Interviewer: The target is ClpS, the ATP-dependent Clp protease adapter protein, here from the Rhizobium/Agrobacterium group; the sequence may be one domain of it. The binder is an antibody Fv, with H: marking its heavy chain and L: its light chain.
Target sequence: MSDNETNLKPKLKIKPKLERPKLHKVILINDDYTPRDFVTLVLKAVFYMSEETGYRMMMTAHKLGTCVILVCAHDIAETKAKEATDLGKEAGFPLMFTTEPEE
Starting design: VH: EVQLVQSGAEVKKPGSSVKVSCKASGGSLKIYIISWVRQAPGQGLEWMGGYIFVDGTANYAQKFQGRVTITADESTSTAYMELSSLRSEDTAVYYCARDFFLRRGDRILSYFAFAYWGQGTLVTVSS VL: DIQMTQSPSSLSASVGDRVTITCRASQSISTELNWYQQKPGKAPKLLIYDASSLFSGVPSRFSGSGSGTDFTLTISSLQPEDFATYYCQQDYNGIVTFGQGTKLEIK

The two are predicted to dock like this:
């Protein structure tokens, strides 16, 4: 057994970082113009909610100003948010769905 | 602006079936109703039925119940109307049409007010 | 199904005339009545919805009135492009029916 060094040796990181895809929220923004049952209809059509669940989510946004509709991968969140917002635009309503990262 | 484009004219024999397609572009079908309306030569308009995309169901006029099937493929924004057991009196131009929403206060009305029409498909039934 | 009866079946008129077409439902349909114009070889065009509301882009000489069972389409001053066939249509119970049509011809 030979001891041939007393040098300090730099620490080596040996674990790769575990990378998980960031999840994103799809958020319904309340407005005072879009009819309530239109909002519910969009929630049913794009997010596959029941009538009851869609109404509850719409009322949450009405009461609190916003409602988190879905948490998913970024590209899915952006696609769903755009699809739902575009349905409002075509019908002449200022309906808005946005996305943000989940932290 | 939504545009509805239908499949081409067809010539059919009595007793056969026809399936007409209606593809939407420039707008969505997801929250709307697609109706099928036919018009025999020199005759008036006749509603056959409509497909309600959000529910995945169809309503039919009583006259056509049992002979017409209205379906849709949401992924391609396409509706279909199939009419079976064809007779000579089924010779007509077949239209697809989409509604629009009416706002009434804090509600919408889901109306069969046909704001958008396809170009029509002539189906001729002859021996 | 709710029956829709239009009057008259045909009508001759001159440019500048005021024209009235009526539509009667076999039962009350509230205001759930639409009017269409159709020219030969063309798809129908929506003119009036919900009995009296003018669809976007339709000239203001067209107007609709009525509720319940009796409805009227009026053209206040007939223009050359208004010679066409006109249809009323109800959708009160999710089952659509059209009137038989009124052909408007040049006198």
């Amino acid at each position: 057994m030979s001891d041939n060094e007393t040098n300090l040796k730099p620490k080596l990181k040996i674990k790769p970082k575990l990378e998980r895809p960031k999840l994103h929220k799809v958020i319904l923004i309340n407005d005072d113009y879009t009819p309530r049952d239109f909002v519910t209809l969009v929630l049913k059509a794009v997010f596959y909610m029941s009538e009851e669940t869609g109404y509850r989510m719409m009322m949450t946004a009405h009461k609190l100003g916003t409602c988190v509709i879905l948490v998913c991968a970024h590209d899915i969140a952006e696609t769903k948010a755009k699809e739902a917002t575009d349905l409002g635009k075509e019908a002449g309503f200022p309906l808005m769905f946005t996305t943000e990262p989940e932290e | 602006e939504v545009q509805l484009v239908q499949s081409g004219a067809e010539v059919k024999k009595p007793g056969s079936s026809v399936k007409v397609s209606c593809k939407a572009s420039g707008g969505s079908l997801k929250i709307y109703i697609i109706s099928w309306v036919r018009q025999a030569p020199g005759q008036g308009l006749e509603w056959m039925g409509g497909y309600i995309f959000v529910d995945g169901t169809a309503n039919y006029a009583q006259k056509f119940q049992g002979r017409v099937t209205i379906t849709a493929d949401e992924s391609t924004s396409t509706a279909y109307m199939e009419l079976s057991s064809l007779r000579s009196e089924d010779t007509a131009v077949y239209y697809c049409a989409r509604d629009f929403f009416l706002r009434r206060g804090d509600r919408i009305l889901s109306y069969f007010a046909f704001a958008y029409w396809g170009q029509g498909t002539l189906v001729t039934v002859s021996s | 199904d709710i029956q829709m009866t239009q009057s008259p079946s045909s009508l001759s008129a001159s440019v500048g005339d005021r024209v009235t077409i009526t539509c009667r439902a076999s039962q009350s349909i509230s205001t759930e009545l639409n009017w269409y114009q159709q020219k030969p070889g063309k798809a129908p065009k929506l003119l009036i919805y919900d009995a009296s509301s003018l669809f976007s882009g339709v000239p203001s000489r067209f107007s609709g009135s009525g509720s319940g069972t009796d409805f009227t389409l009026t053209i206040s001053s007939l223009q050359p492009e208004d010679f066409a066939t006109y249809y009323c249509q109800q959708d009160y119970n999710g089952i659509v029916t059209f009137g038989q049509g009124t052909k408007l011809e040049i006198k």
What does the target do, and where does the binder sit?

Designer: ClpS hands certain proteins to the Clp protease for degradation. The site is mostly helical, with greasy residues (Phe38, Leu41, Ala45, Leu87, Ala91) ringed by charged ones (Arg36, Asp37, Lys44, Glu83, Glu90). Loop residues Tyr33, Pro35, Tyr48 and Phe93 complete it. Numbering is sequential along each chain.

Interviewer: How does the starting design engage it, and how firm is any of this?

Designer: Every structure and every outcome here is computed, not measured, so whether any design really binds is unknown. In the model the heavy chain does the work. H:Ile31, H:Phe101 and H:Ile108 cover the greasy patch, H:Val54 lies by Lys44, and H:Arg103 sits against Tyr33, Pro35 and Phe93. Charge pairs link H:Lys30 to Glu83, H:Arg98 to Glu90, H:Asp106 to Arg36 and H:Arg107 to Asp37. This is the first baseline.

Interviewer: Trial 1 is H:G27V + H:Y32M. What is at stake?

Designer: Both are in CDR-H1. H:Gly27 grazes the target's Glu90, and H:Tyr32 lightly touches Glu90 and Ala91. The pair ranks far worse, and the baseline stays. The model finds no arrangement it trusts, so there are no new contacts to read. Methionine does give up tyrosine's polar group beside an acid, which may hurt.

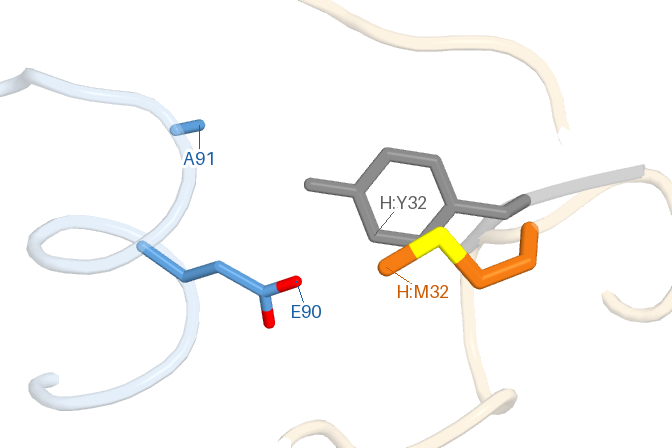
H:Y32M laid onto the earlier design's pose, with the old side chain gray, the new one orange, and the target's Glu90 and Ala91 blue. In every panel, a dashed line is a polar contact in that particular model; a bond that most other predictions lack is treated as absent in the text.

Interviewer: Trial 2 is H:G27T + H:S28T + H:I31L + H:F101N, on the same baseline.

Designer: H:Ile31 lies on Phe38, Leu41 and Leu87, and H:Phe101 on Phe38 and Leu41. H:Ser28 offers a backbone hydrogen bond to Glu90, which H:Gly27 only grazes. By the model, this version is far less likely to bind, again without a dependable pose. Polar asparagine is probably a poor match for Phe38 and Leu41, though the trial can't isolate it.

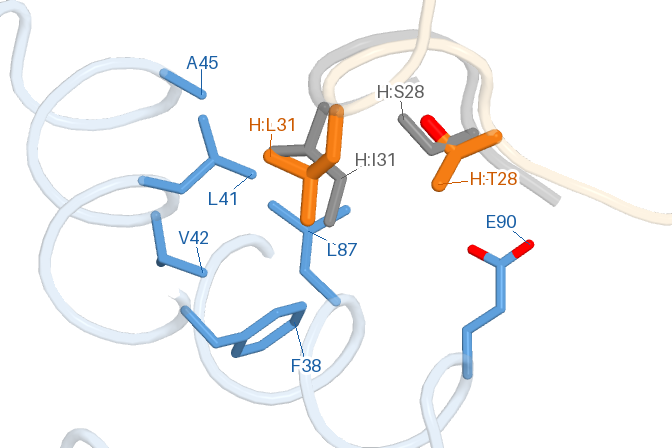
H:I31L and H:S28T near the target's Phe38, Leu41, Leu87 and Glu90.

Interviewer: Trial 3: H:R103E + H:D106T?

Designer: These are CDR-H3 residues. H:Arg103 rests on Tyr33, Pro35 and Phe93; H:Asp106 pairs with Arg36 by charge and through the backbone. The modelled interface deteriorates badly, no pose is reliable, and the baseline holds. Threonine has no charge to offer Arg36, a likely part of the loss.

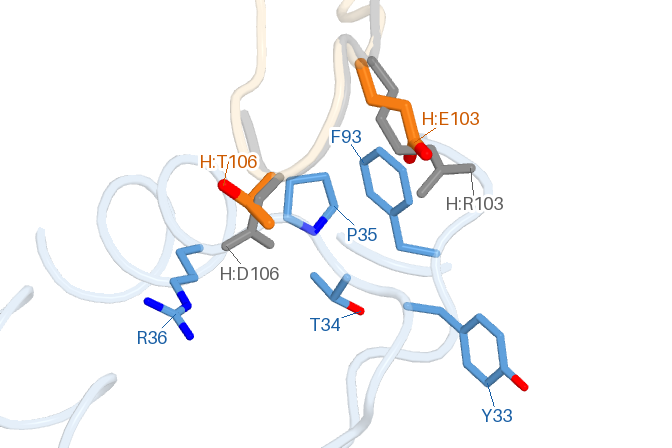
H:R103E and H:D106T beside the target's Tyr33, Pro35, Arg36 and Phe93.

Interviewer: Trial 4 pairs H:F101I + H:S110N.

Designer: H:Phe101 covers Phe38 and Leu41, while H:Ser110 has no steady target contact. This one ranks better and becomes the baseline. H:Ile101 keeps Phe38 but drops Leu41, H:Asn110 still makes no steady contact, and H:Asp106 loses its links to Arg36. The contacts don't explain the gain.

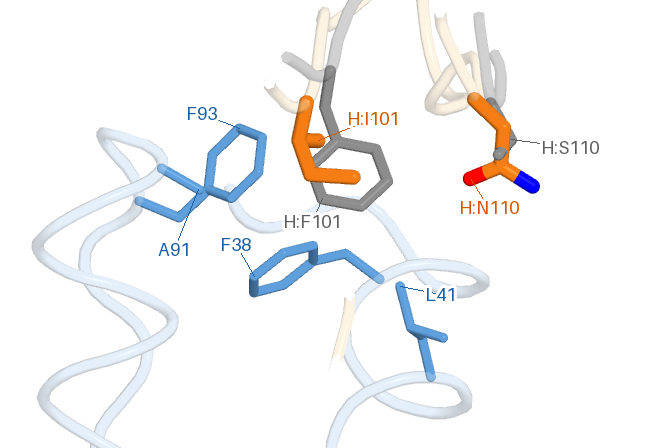
H:F101I and H:S110N near the target's Phe38, Leu41, Ala91 and Phe93.

Interviewer: Trial 5, on that new baseline, is H:S28A + H:K30R.

Designer: H:Ser28 now only brushes Leu87 and Glu90. H:Lys30 touches Ala45 and forms a salt bridge with Glu83, with the like-charged Lys80 nearby. The double swap ranks worse and is dropped. H:Arg30 turns to Ala45 and Tyr48, hydrogen-bonding to both, and H:Ile101 gains Phe93. Losing the charge pair with Glu83 may be part of the cost.

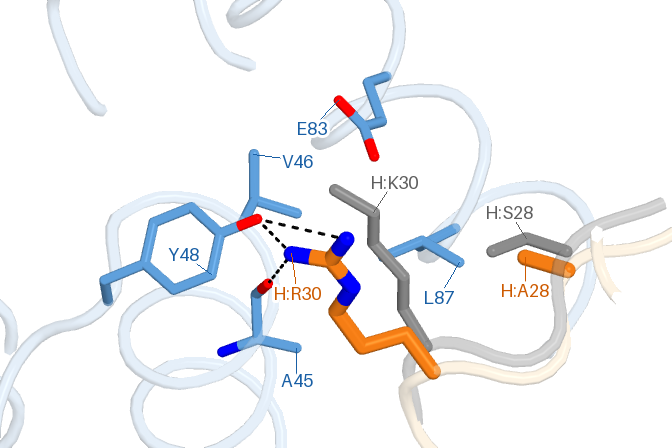
H:K30R and H:S28A near the target's Ala45, Tyr48, Glu83 and Leu87.

Interviewer: Trial 6: H:F100K + H:R103K.

Designer: H:Phe100 has no steady target contact. H:Arg103 touches Tyr33, Pro35 and Phe93, and its side chain hydrogen-bonds to Tyr33's backbone. Here the modelled interface improves, and both swaps enter the baseline. H:Lys103 repeats all of arginine's contacts, as its matching charge might allow. H:Ile101 reaches Ala91 and Phe93, and H:Asp106 regains a backbone bond with Arg36. Which swap helps is unresolved.

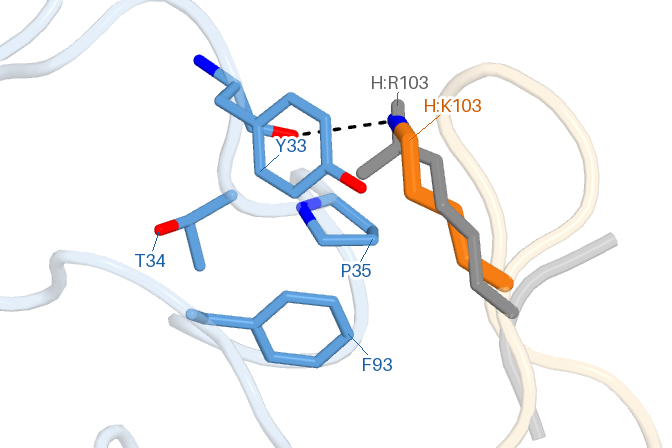
H:R103K against the target's Tyr33, Pro35 and Phe93.

Interviewer: Trial 7 is H:G105A + H:I108Y.

Designer: H:Gly105 skims Pro35. H:Ile108 sits on Pro35, Asp37 and Phe38, and its backbone bonds to Asp37. The result ranks far worse, so the baseline is unchanged. H:Tyr108 keeps only Asp37, H:Leu109 moves onto the vacated residues, and H:Ile101 loses Ala91 and Phe93. Tyrosine is probably too big and too polar for isoleucine's place.

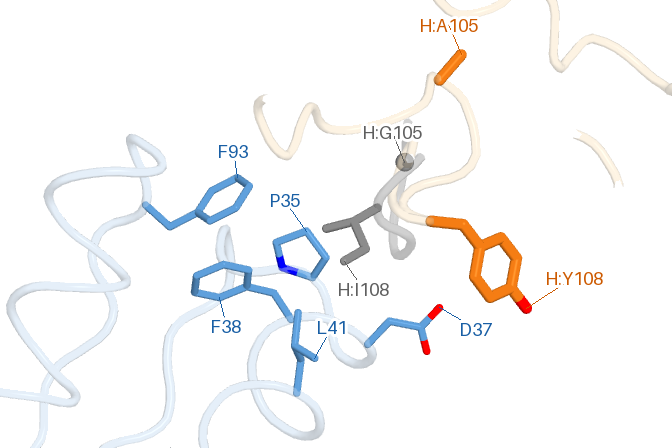
H:I108Y and H:G105A near the target's Pro35, Asp37 and Phe38.

Interviewer: Trial 8 puts leucine there instead: H:Y32W + H:I108L.

Designer: H:Tyr32 now lies on Glu90, and H:Ile108 is as before. Binding is far less likely, by the model, and the swaps are discarded. H:Trp32 covers Glu90 and Ala91. H:Leu108 keeps isoleucine's packing but not its backbone bond to Asp37, and H:Asp106 loses a bond to Arg36's backbone. Leucine matches isoleucine in size and greasiness, so those lost bonds are the likelier clue.

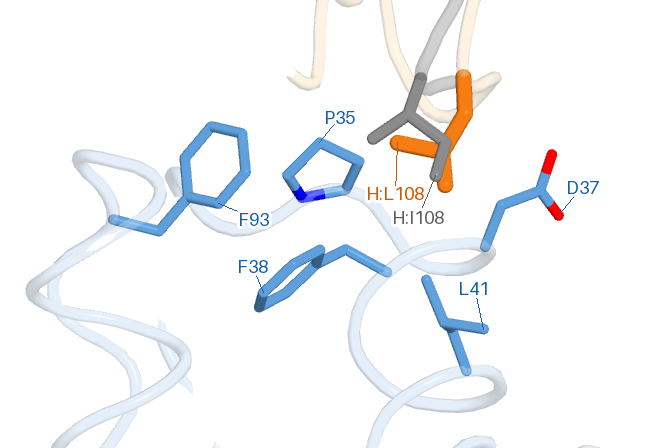
H:I108L beside the target's Pro35, Asp37 and Phe38.

Interviewer: Trial 9: H:I31G + H:Y32H + H:G105P + H:I108P?

Designer: H:Ile31 covers Phe38, Leu41 and Leu87; the other positions touch what they did before. The prediction collapses to a far worse rank with no credible pose, and the baseline stands. Glycine leaves nothing greasy to cover that patch, a plausible share of the damage.

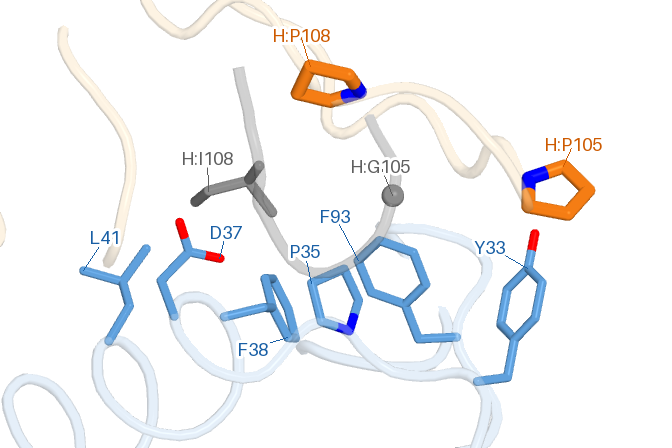
H:I108P and H:G105P laid onto the earlier design's pose, near the target's Pro35, Asp37 and Phe38.

Interviewer: Trial 10 is H:I101P + H:D106E + H:R107K + H:Y111L.

Designer: H:Ile101 touches Phe38, Ala91 and Phe93, and H:Asp106 holds Arg36. H:Arg107 lies on Asp37 and H:Tyr111 on Leu41. The set ranks far worse, is rejected, and yields no trustworthy pose. Glutamate and lysine preserve the charges, so charge alone can't account for it, and the swaps can't be separated.

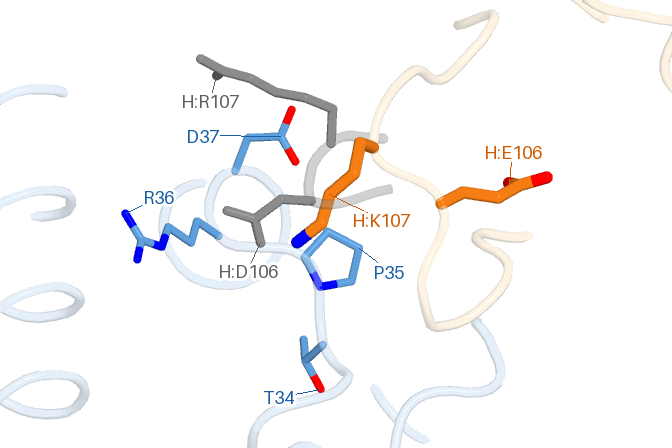
H:R107K and H:D106E laid onto the earlier design's pose, beside the target's Arg36 and Asp37.

Interviewer: Trial 11: H:R107Y + H:I108W.

Designer: H:Arg107 lies on Asp37, next to H:Ile108 on its greasy patch. The modelled interface deteriorates sharply, and neither swap is kept. H:Trp108 actually adds Leu41 and a side-chain bond to Asp37's backbone, while H:Tyr107 just grazes Pro35 and Asp37. Yet H:Lys103 leaves Tyr33 and H:Asp106 loses hold of Arg36. Tryptophan's bulk may be disturbing its neighbours.

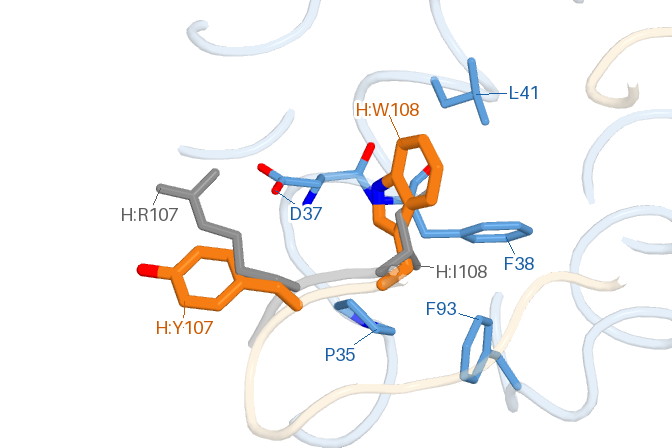
H:I108W and H:R107Y near the target's Pro35, Asp37, Phe38 and Leu41.

Interviewer: Trial 12 reaches the light chain: H:D55E + H:R107S + H:A113L + L:D91S.

Designer: H:Asp55, in CDR-H2, skims Lys44, and H:Arg107 lies on Asp37. H:Ala113 and L:Asp91 have no steady target contact. The combination ranks better and becomes the baseline. H:Glu55 forms a salt bridge with Lys44, perhaps because its side chain is longer. H:Ser107 merely brushes Pro35 and Asp37, H:Lys30 loses Glu83, and H:Ile101 loses Ala91 and Phe93. No single swap can claim the gain.

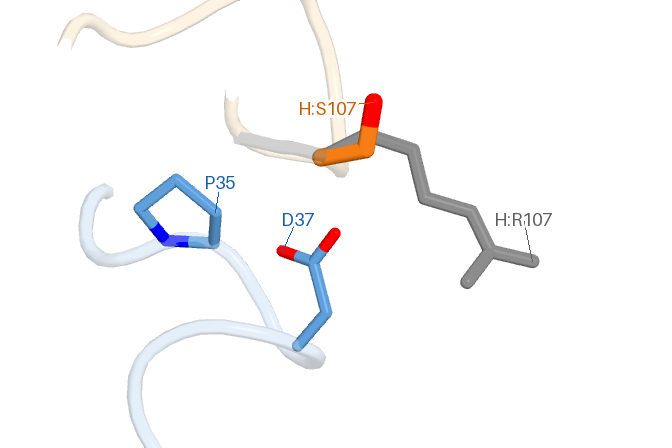
H:R107S beside the target's Pro35 and Asp37.

Interviewer: Trial 13: H:G27R + H:Y32N + H:R98Y + H:Y111V.

Designer: H:Arg98 is salt-bridged to Glu90, H:Tyr32 lies on that same residue and H:Gly27 grazes it. H:Tyr111 now has no steady contact. This ranks far worse, leaving the baseline alone. H:Arg27 does lie on Glu90 and H:Lys30 regains Glu83, but the other new residues hold nothing steadily. Losing arginine's charge opposite Glu90 is a likely factor.

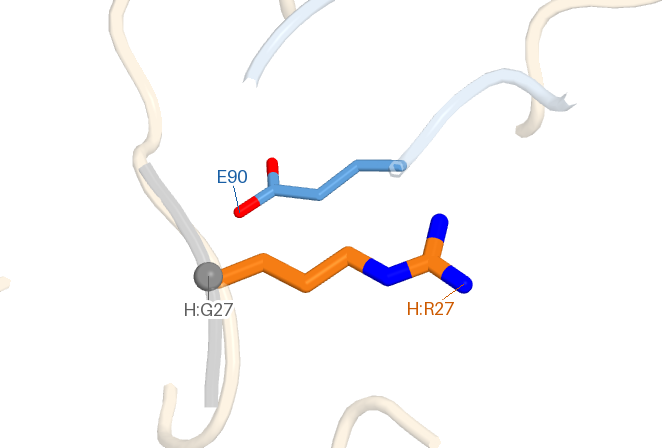
H:G27R beside the target's Glu90.

Interviewer: Trial 14 is H:I101F + H:K103R.

Designer: H:Ile101 sits on Phe38; H:Lys103 holds Tyr33, Pro35 and Phe93. The pair ranks worse and isn't adopted. H:Phe101 adds Leu41, H:Arg103 matches lysine's contacts, and H:Lys30 regains Glu83. On contacts alone this should look no poorer, so the drop is unexplained.

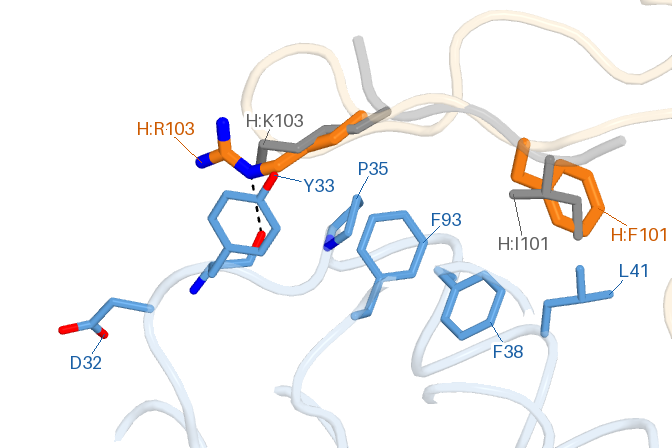
H:K103R and H:I101F near the target's Tyr33, Pro35, Phe38, Leu41 and Phe93.

Interviewer: Trial 15: H:G105N + H:S107T.

Designer: Both residues only skim the target, H:Gly105 at Pro35 and H:Ser107 at Pro35 and Asp37. The model ranks this level with the baseline, which is retained. H:Thr107 rests more firmly on Asp37, and H:Asn105 still grazes Pro35. This edge seems tolerant of small polar side chains.

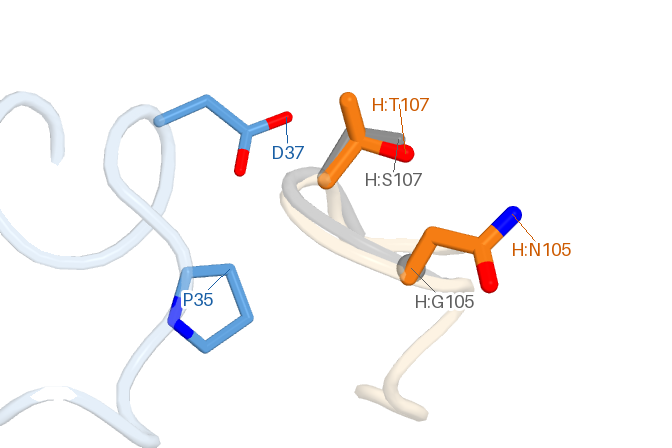
H:S107T and H:G105N beside the target's Pro35 and Asp37.

Interviewer: Trial 16: H:S28T + H:I101F + H:K103R + H:N110S.

Designer: H:Ser28 brushes Leu87 and Glu90, H:Asn110 brushes Leu41, and the other two are as in trial 14. The modelled interface deteriorates, so the baseline survives. H:Phe101 again adds Leu41 and H:Lys30 regains Glu83, but H:Arg103 loses Phe93, H:Thr28 loses Glu90 and H:Ser110 touches nothing steadily. H:Ile108's lost backbone bond to Asp37 may contribute.

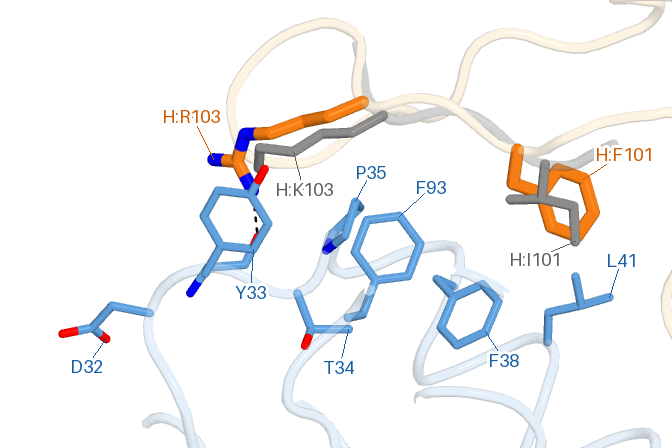
H:K103R and H:I101F near the target's Tyr33, Pro35, Phe38, Leu41 and Phe93.

Interviewer: Trial 17: H:G27D + H:E55R + H:K103V + H:N110S.

Designer: H:Glu55 is bridged to Lys44, H:Lys103 holds Tyr33, Pro35 and Phe93, and H:Gly27 and H:Asn110 only graze the target. By the model this is far less likely to bind, and it goes no further. H:Asp27 sits near the like-charged Asp86 and Glu90, H:Arg55 has no steady contact, and H:Val103 loses Tyr33. Placing acid near acid and base near Lys44 probably works against binding.

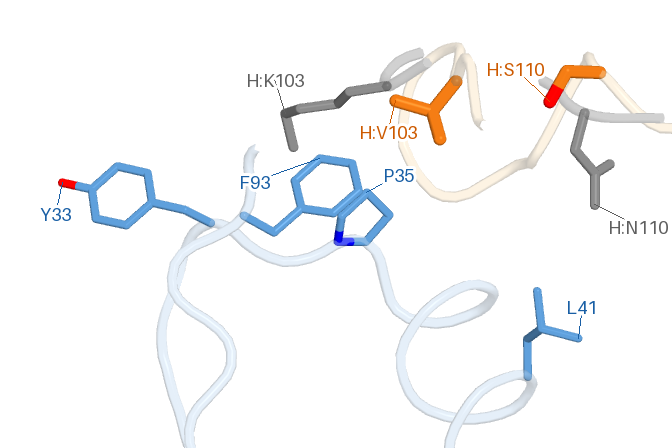
H:K103V and H:N110S near the target's Tyr33, Pro35, Leu41 and Phe93.

Interviewer: Which design is best overall?

Designer: The trial 12 design, which is predicted to be far better than the start. It carries H:D55E + H:F100K + H:F101I + H:R103K + H:R107S + H:S110N + H:A113L + L:D91S.
Final design: VH: EVQLVQSGAEVKKPGSSVKVSCKASGGSLKIYIISWVRQAPGQGLEWMGGYIFVEGTANYAQKFQGRVTITADESTSTAYMELSSLRSEDTAVYYCARDKILKRGDSILNYFLFAYWGQGTLVTVSS VL: DIQMTQSPSSLSASVGDRVTITCRASQSISTELNWYQQKPGKAPKLLIYDASSLFSGVPSRFSGSGSGTDFTLTISSLQPEDFATYYCQQSYNGIVTFGQGTKLEIK

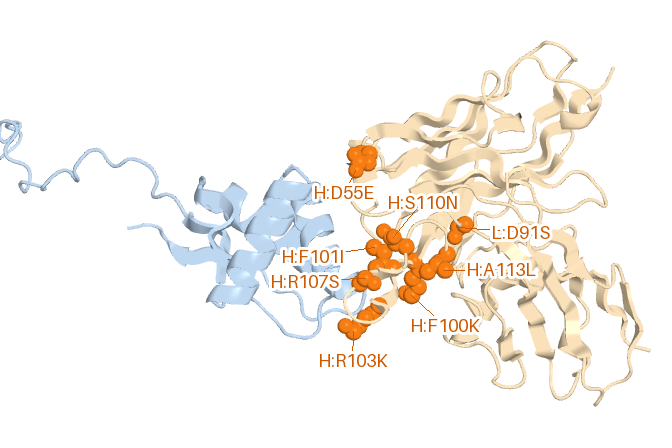
The whole final complex, target pale blue and binder pale orange, with side chains that differ from the start as orange spheres.

Interviewer: So what does this target want from a binder?

Designer: The predictions favor a compact greasy core. Isoleucine at H:108 outranks every replacement tried, whether tyrosine, leucine, proline or tryptophan, always with other swaps alongside. Isoleucine is also favored at H:31 and H:101, where phenylalanine is workable but ranks lower.

Around that core, charges should oppose the target's: H:Arg98 facing Glu90, an acid at H:55 facing Lys44, and aspartate at H:106 by Arg36. Lysine at H:103 suits Tyr33, Pro35 and Phe93, with arginine a weaker second. H:Tyr32 looks worth keeping beside Glu90. The H:Lys30 bridge to Glu83 seems optional, since the best design lacks it.

H:107 accepts serine or threonine. What to avoid is bulk or proline at H:108, acid at H:27 or H:103, and a positive charge at H:55. Most swaps were tried together, so these are leanings for single positions, not proofs.